# Side-chain swaps in a nanobody against a NifU-like protein

The site on the NifU-like protein of Rhodoblastus acidophilus poses a problem of mixed chemistry. A helix and a neighboring strand expose leucines, alanines and backbone groups among charged side chains. A binder has to cover the nonpolar surface while leaving the polar groups either paired or open to water.

Target sequence: MSDDEMLSVIAQCIDEARPGIQADGGDIALLGVKGQRIEVKLTGKCLTCALAGQTLGALRKKIMQRIDRPLMVVPVMA

Starting nanobody: QVQLVESGGGLVQAGDSLRLSCAASGRTPRFFMAGWFRQALGKEREFVAVINTILDDTYYTDSVKGRFTISRDNAKNTVYLQMNSLKPEDTAVYYCARSSYYYGLGNRREDDFNYWGQGTQVTVSS

In silico complex, binder last:
């Protein structure tokens, strides 16, 4: 899988996840992929708490169903 | 360091077409989103169109849908806005905007974009 194809899959997964995140009062943006780390920006109320963990875990699960590489979803300050 | 430069603006008649271009130069990051905003005299700047550069999906504000088309040429690091069937109410300064973040489609806010051009004037006379 090329880097461009991988980014396309990740973007699709984010688009599928965003309605639920927005319903909880947050938002998510993709910053890019560095090595095995998918870097994202979380915004909104209390996204650094337990809700953020559930959000990132659900997103990682969705991504790993489509990409056969060991990837992690990591929130970054941007 | 990053410069976005709009071109293609001008004075045209109602019903005419114009194509705006937005070239990015300098040490450019990977852009995930590109869009156009416009500001009419005495009004707040408003969203016009967005393209995500990963999936090539587009979204337009209702008043331009069917008349305007956003597109890109990655080889030239350039984004275009084809404006057909122009109306006097399309008169505005048009701003190119880009983001190194991917937010998805929909009406975009100015805060979703972290790189901005200086604007190009489009004037449509009746």
């Amino acid at each position: 899988m090329s880097d461009d194809e991988m980014l396309s899959v990740i973007a699709q997964c984010i688009d599928e996840a965003r309605p639920g995140i927005q319903a909880d009062g947050g938002d998510i943006a993709l910053l890019g992929v560095k090595g095995q780390r998918i870097e994202v920006k979380l915004t909104g109320k209390c996204l650094t708490c337990a809700l953020a963990g559930q959000t990132l875990g659900a997103l990682r699960k969705k991504i790993m169903q489509r990409i056969d590489r060991p990837l992690m979803v990591v929130p970054v300050m941007a | 360091q990053v410069q976005l430069v709009e071109s293609g603006g001008g004075l045209v008649q109602a019903g005419d077409s114009l194509r705006l271009s937005c070239a990015a130069s300098g040490r450019t990051p990977r852009f995930f989103m590109a869009g156009w905003f416009r500001q009419a005299l005495g009004k707040e700047r408003e969203f016009v169109a967005v393209i995500n550069t990963i999936l090539d999906d587009t979204y337009y504000t209702d008043s331009v849908k069917g008349r305007f088309t956003i597109s890109r040429d990655n080889a030239k690091n350039t984004v275009y806005l084809q404006m057909n069937s122009l109306k006097p109410e399309d008169t505005a300064v048009y701003y190119c905007a880009r983001s190194s973040y991917y937010y998805g489609l929909g009406n975009r806010r100015e805060d979703d974009f972290n790189y901005w051009g200086q604007g190009t004037q489009v004037t449509v006379s009746s």

All structures and outcomes here come from computational prediction, with nothing measured in a laboratory. Numbering runs sequentially along each chain and follows no antibody scheme. Residues belong to the binder unless assigned to the target.

At the start, CDR1 reaches target D4 and G32, CDR2 lies against the helix, and CDR3 spans helix and strand. Each step is compared with the baseline, the best design up to that point.

## 1. R30F and Y103S

With R30F in CDR1 and Y103S in CDR3, predicted affinity is far lower. In the baseline, R30 forms a salt bridge with target D4, while Y103 rests on target A29 and makes a backbone hydrogen bond to target R18. Phenylalanine removes the charge and serine removes the ring, so either swap could be responsible. The variant has no reliably modelled complex, and the starting design remains the baseline.

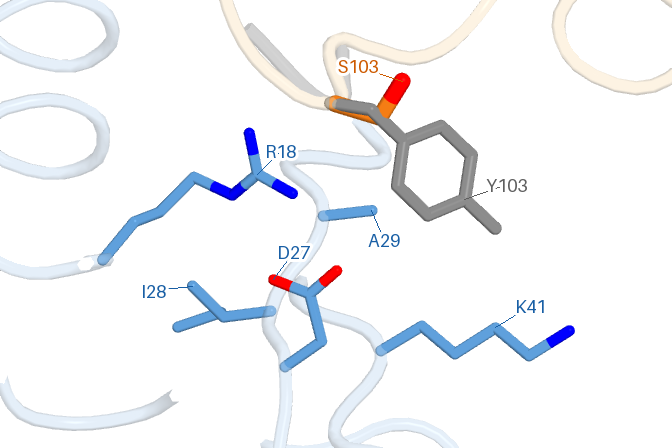
Y103S near target R18, A29 and K41, with the old side chain in gray, the new one in orange and target residues in blue. Only one of the repeated predictions is pictured each time, with dashes for its possible hydrogen bonds; the discussion ignores those that don't recur across predictions.

## 2. S100T and Y101D

The CDR3 pair S100T and Y101D ranks higher. Like the tyrosine before it, D101 lies against target L31, but it adds a salt bridge with target K41. Position 100 only grazes target L30 and L31 with either side chain. Nearby, Y102 gains contact with target I14, and Y103 with target I28. The charge pair or the closer seating of the loop may explain the gain, though neither swap is isolated. Both enter the baseline.

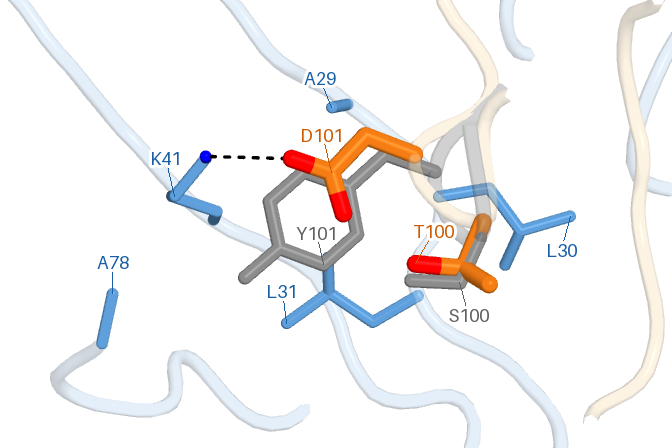
Y101D and S100T beside target L30, L31 and K41.

## 3. I54N and Y102H

Together, I54N and Y102H are strongly disfavored by the calculation. I54 in CDR2 normally covers target L7, S8 and A11. Y102 in CDR3 sits against target A11, I14, D15 and L30, hydrogen bonds to that aspartate and pairs its backbone with that leucine's. Asparagine brings a polar amide to a largely nonpolar patch, and histidine lacks tyrosine's reach. Both are plausible costs, but the variant cannot be placed with confidence, and it is dropped.

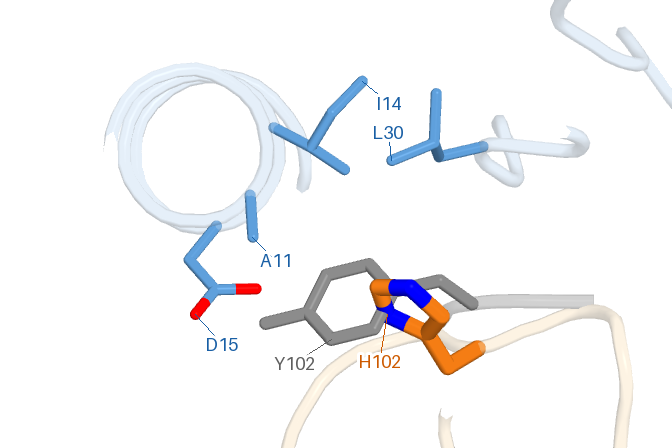
Y102H, overlaid on the baseline pose, with target A11, I14, D15 and L30.

## 4. R30K and G104V

Combining R30K with G104V ranks far lower, so neither is kept. In this baseline, R30 only brushes target D4 and L7, and G104 in CDR3 only brushes target D15. Such light contacts do not explain why no dependable complex emerges. One possibility is that the loop needs the small size or backbone freedom of glycine.

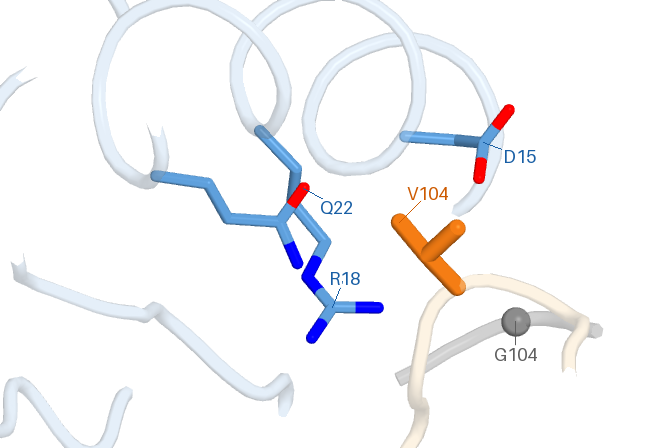
G104V near target D15, R18 and Q22.

## 5. N52D and I54V

The CDR2 swaps N52D and I54V are computed to be unfavorable. Neutral N52 makes marginal contact with target D15, whereas D52 puts a second negative charge beside it. Valine, one carbon smaller than isoleucine, retains target L7 and A11 but loses the packing against target S8. Repulsion and reduced coverage may both contribute. The baseline is unchanged.

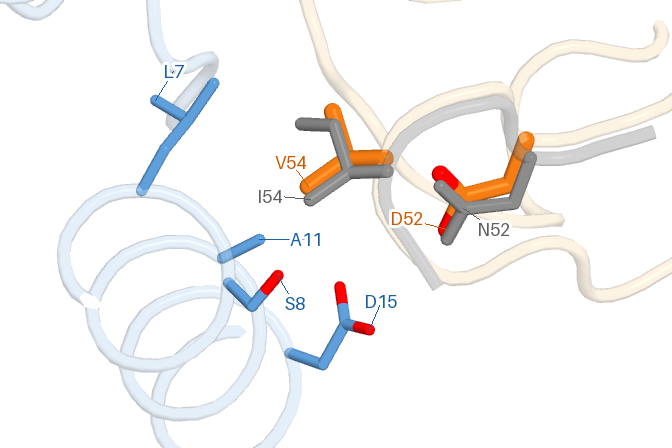
I54V and N52D with target L7, S8, A11 and D15.

## 6. Y102L and G104L

When Y102L accompanies G104L, predicted affinity falls sharply. Leucine has neither the flat ring that Y102 sets between helix and strand nor a hydroxyl to offer target D15. At position 104, it adds bulk where glycine just reaches the same aspartate. The new contacts are too uncertain to read, and both swaps are discarded.

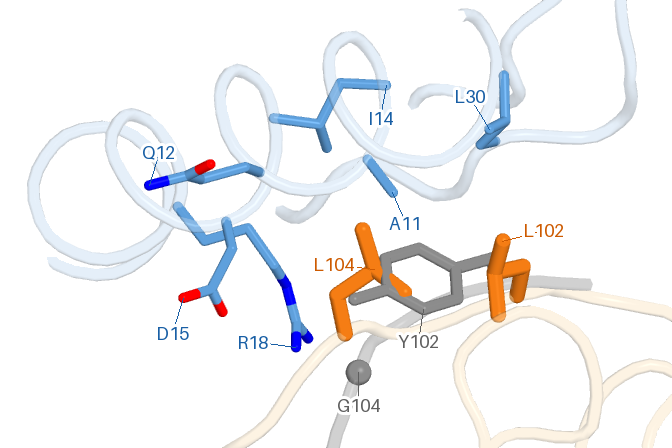
Y102L and G104L among target A11, I14, D15, R18 and L30.

## 7. F32V and G106N

A variant carrying F32V and G106N ranks far below the baseline and is set aside. F32 in CDR1 reaches both target L7 on the helix and target L31 and G32 on the strand, a span that valine is probably too short to cover. G106 in CDR3 skims target R18, and a side chain there could alter the loop. No trustworthy placement is available to distinguish these explanations.

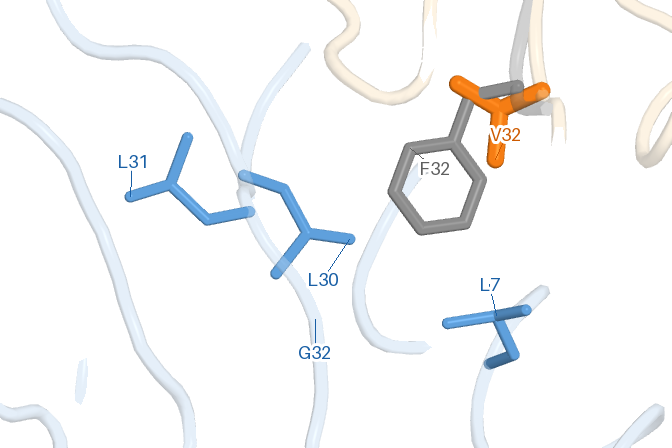
F32V, superimposed on the baseline pose, with target L7, L31 and G32.

## 8. R30L and I54L

For R30L with I54L, the computed effect is strongly unfavorable, and the baseline stands. R30 has only light contact with target D4 and L7, although leucine removes its charge near that acid. At position 54, leucine keeps the size and nonpolar character of isoleucine but moves the branch point. The fit against target L7, S8 and A11 may therefore depend on shape, a tentative reading given the paired swap and an unresolved binding mode.

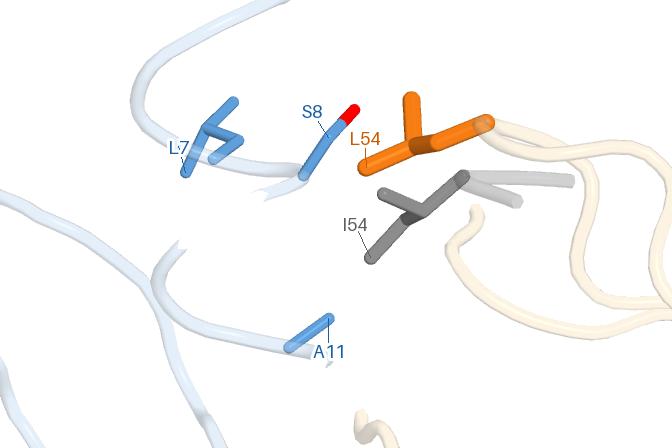
I54L beside target L7, S8 and A11.

## 9. N52Y and D101S

Swapping in N52Y and D101S gives much lower predicted affinity. Serine cannot keep the salt bridge from D101 to target K41 and offers less surface to target L31. Tyrosine introduces a large ring where N52 just meets target D15, which could crowd the interface. The prediction settles on no clear complex, and neither swap is carried forward.

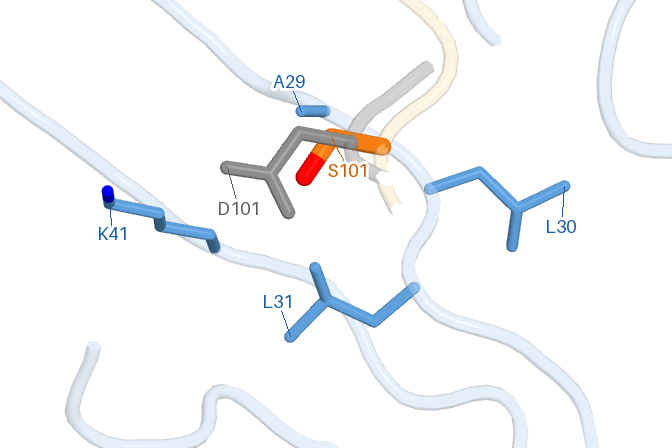
D101S near target A29, L31 and K41.

## 10. N52H and Y103L

The pairing of N52H and Y103L is heavily disfavored and is not retained. Baseline Y103 lies across target R18, D27, I28 and A29, a surface that leucine may cover less well. Histidine, like tyrosine in the previous step, enlarges position 52 near target D15. With the variant's placement uncertain, the loss cannot be assigned to either swap.

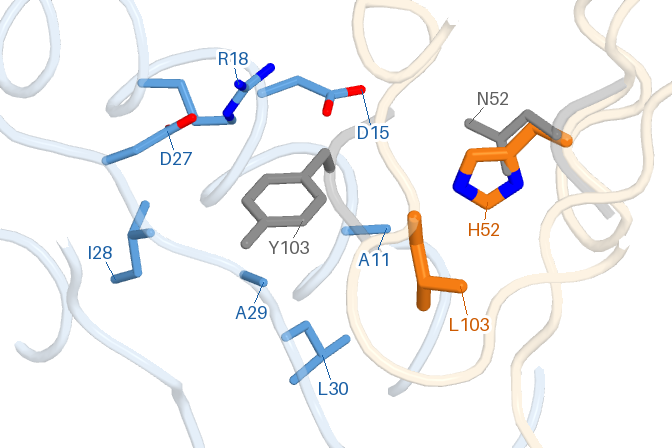
Y103L and N52H, laid onto the baseline pose, with target D15, R18, D27, I28 and A29.

## 11. Y103F and E110A

With Y103F and E110A in CDR3, predicted affinity is higher, and both join the baseline. The contacts do not explain this gain. F103 only grazes target R18 and A29, giving up the earlier packing and backbone hydrogen bond, and Y102 loses its contact with target I14. Position 110 has no persistent target contact before or after. Removing its negative charge might act indirectly, through loop shape or longer-range electrostatics.

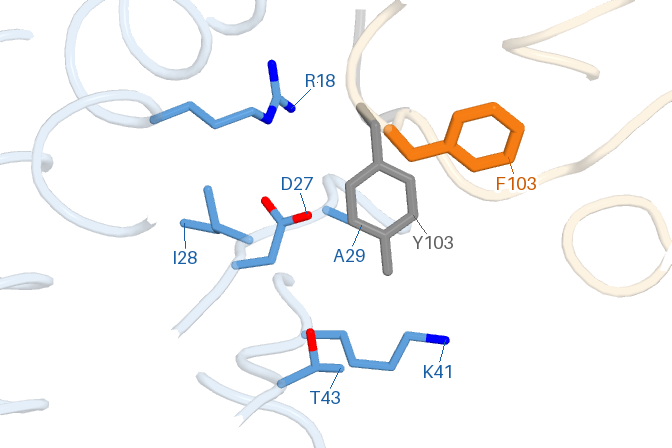
Y103F near target R18, D27, I28 and A29.

## 12. I54V and L55G

Introducing I54V and L55G into CDR2 drops the design far down the ranking. In the baseline, I54 covers target L7, S8 and A11, and L55 continues along the helix over target S8, A11 and Q12. Shortening one side chain and deleting the other probably strips away much of this cover. No credible complex is predicted, and the baseline holds.

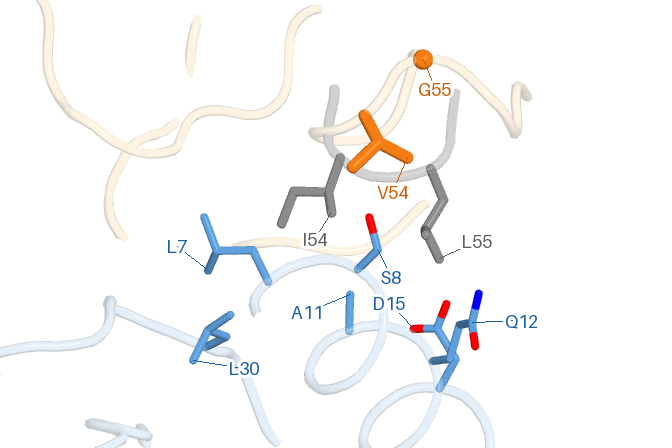
I54V and L55G, overlaid on the baseline pose, with target L7, S8, A11 and Q12.

## 13. L55R and F103L

The design with L55R and F103L ranks lower. R55 forms a salt bridge with target D15, and D57 no longer sits close to that like charge, but leucine's packing on target S8, A11 and Q12 is gone. L103 touches target R18 and A29 as lightly as F103 does. Better charge pairing appears not to repay the lost packing, although F103L may share the cost. Neither swap is adopted.

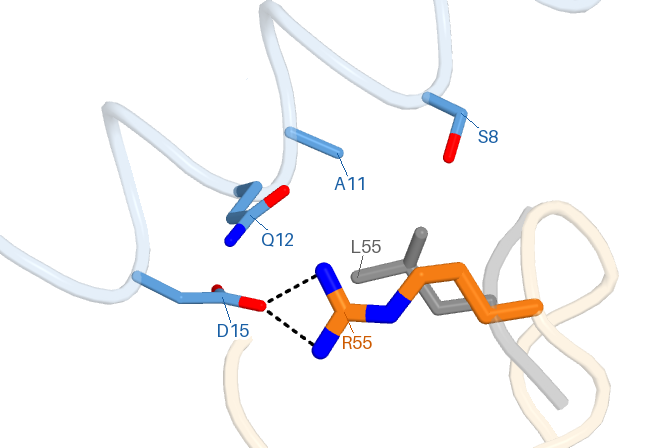
L55R with target S8, A11, Q12 and D15.

## 14. D101T and R109S

The CDR3 swaps D101T and R109S are favored by the calculation and become part of the baseline. T101 stays against target L31 but gives up the salt bridge with target K41, so that pair is dispensable in this setting. Neither arginine nor serine at position 109 makes lasting target contact. The contacts therefore leave the gain unexplained. The swaps remove opposite charges from one loop, and their effects may be linked.

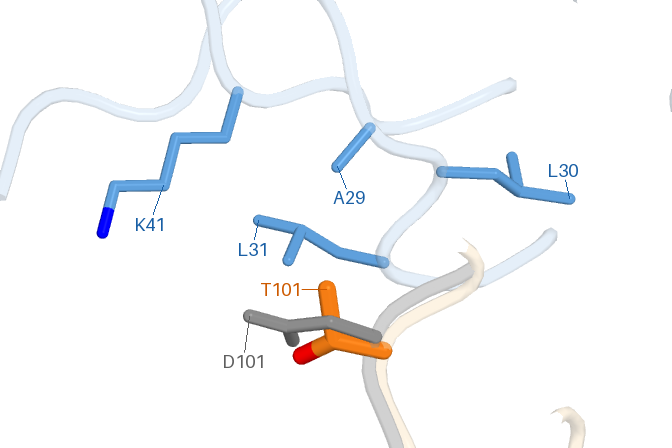
D101T beside target A29, L30, L31 and K41.

## 15. T100Y and G104Q

After T100Y and G104Q, predicted affinity is far lower, and both are rejected. T100 has only glancing contact with target L30 and L31, as G104 does with target R18. Both replacements are much larger and could distort the loop around Y102. This remains an inference, because the variant has no well-defined position on the target.

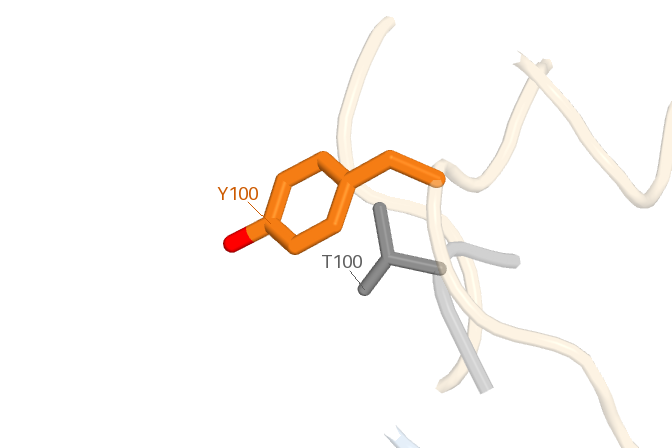
T100Y, with no target residue near enough to be drawn.

## 16. I54V and Y102F

In combination, I54V and Y102F are computed to be strongly unfavorable, leaving the baseline in place. Phenylalanine keeps the ring that meets target A11, D15 and L30, but it has no hydroxyl to bond with the aspartate. Valine trims the side chain facing target L7, S8 and A11. No reliable complex results, whereas I54V still allows one in step 5. That contrast points toward the hydroxyl, although the baselines and partner swaps differ.

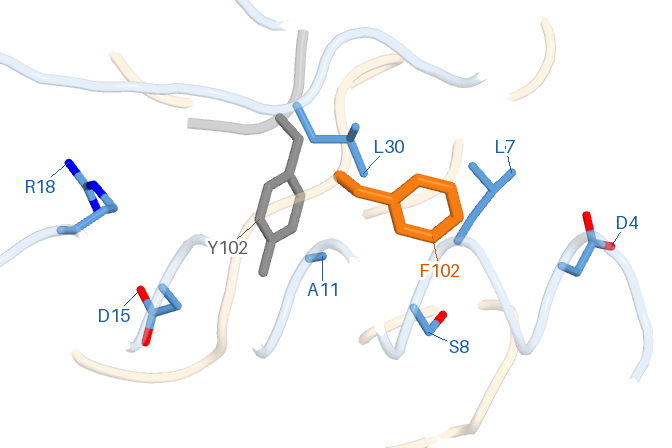
Y102F among target A11, D15, R18 and L30.

## The resulting design

The best design overall comes from step 14 and ranks far higher than the start. It differs from the starting sequence by S100T, Y101T, Y103F, R109S and E110A, all in CDR3, and its interface is predicted with confidence.

Final sequence: QVQLVESGGGLVQAGDSLRLSCAASGRTPRFFMAGWFRQALGKEREFVAVINTILDDTYYTDSVKGRFTISRDNAKNTVYLQMNSLKPEDTAVYYCARSTTYFGLGNRSADDFNYWGQGTQVTVSS

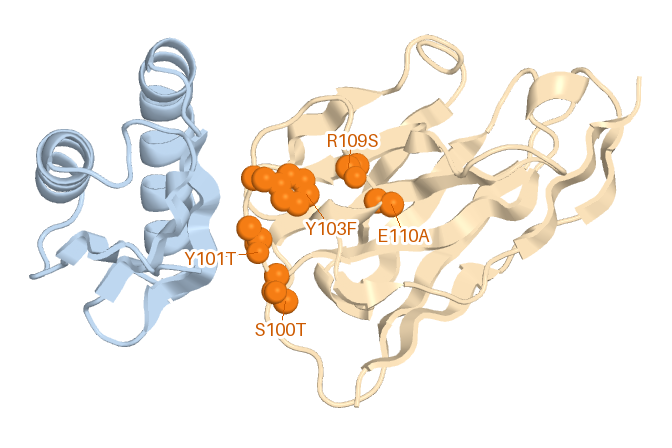
The whole final complex, with the target in pale blue, the binder in pale orange and side chains that differ from the start as orange spheres.

## What the predictions favor at this site

Because every step pairs two swaps, preferences at single positions are inferred. The predictions favor a tyrosine at position 102 that joins helix to strand, packing against target A11 and L30, hydrogen bonding to target D15 and pairing its backbone with target L30. Around it they favor nonpolar cover, with I54 and L55 along the helix and F32 over target L7 and G32. R30 supplies a positive partner for target D4.

Positions 101 and 103 allow more choice. Threonine at 101 maintains contact with target L31 without a salt bridge, and the favored designs all keep an aromatic ring at 103, even where its contact is light. Small neutral residues are accepted at 109 and 110. D57 remains near the like charge of target D15, a possible cost that no swap at that position tests.

The calculation disfavors designs that replace Y102, shrink or reshape the nonpolar side chains at 32, 54 and 55, put an acid or a ring at 52, or give G104 a side chain. Overall, it favors preserving the nonpolar fit and the central tyrosine over trading packing for another charge pair.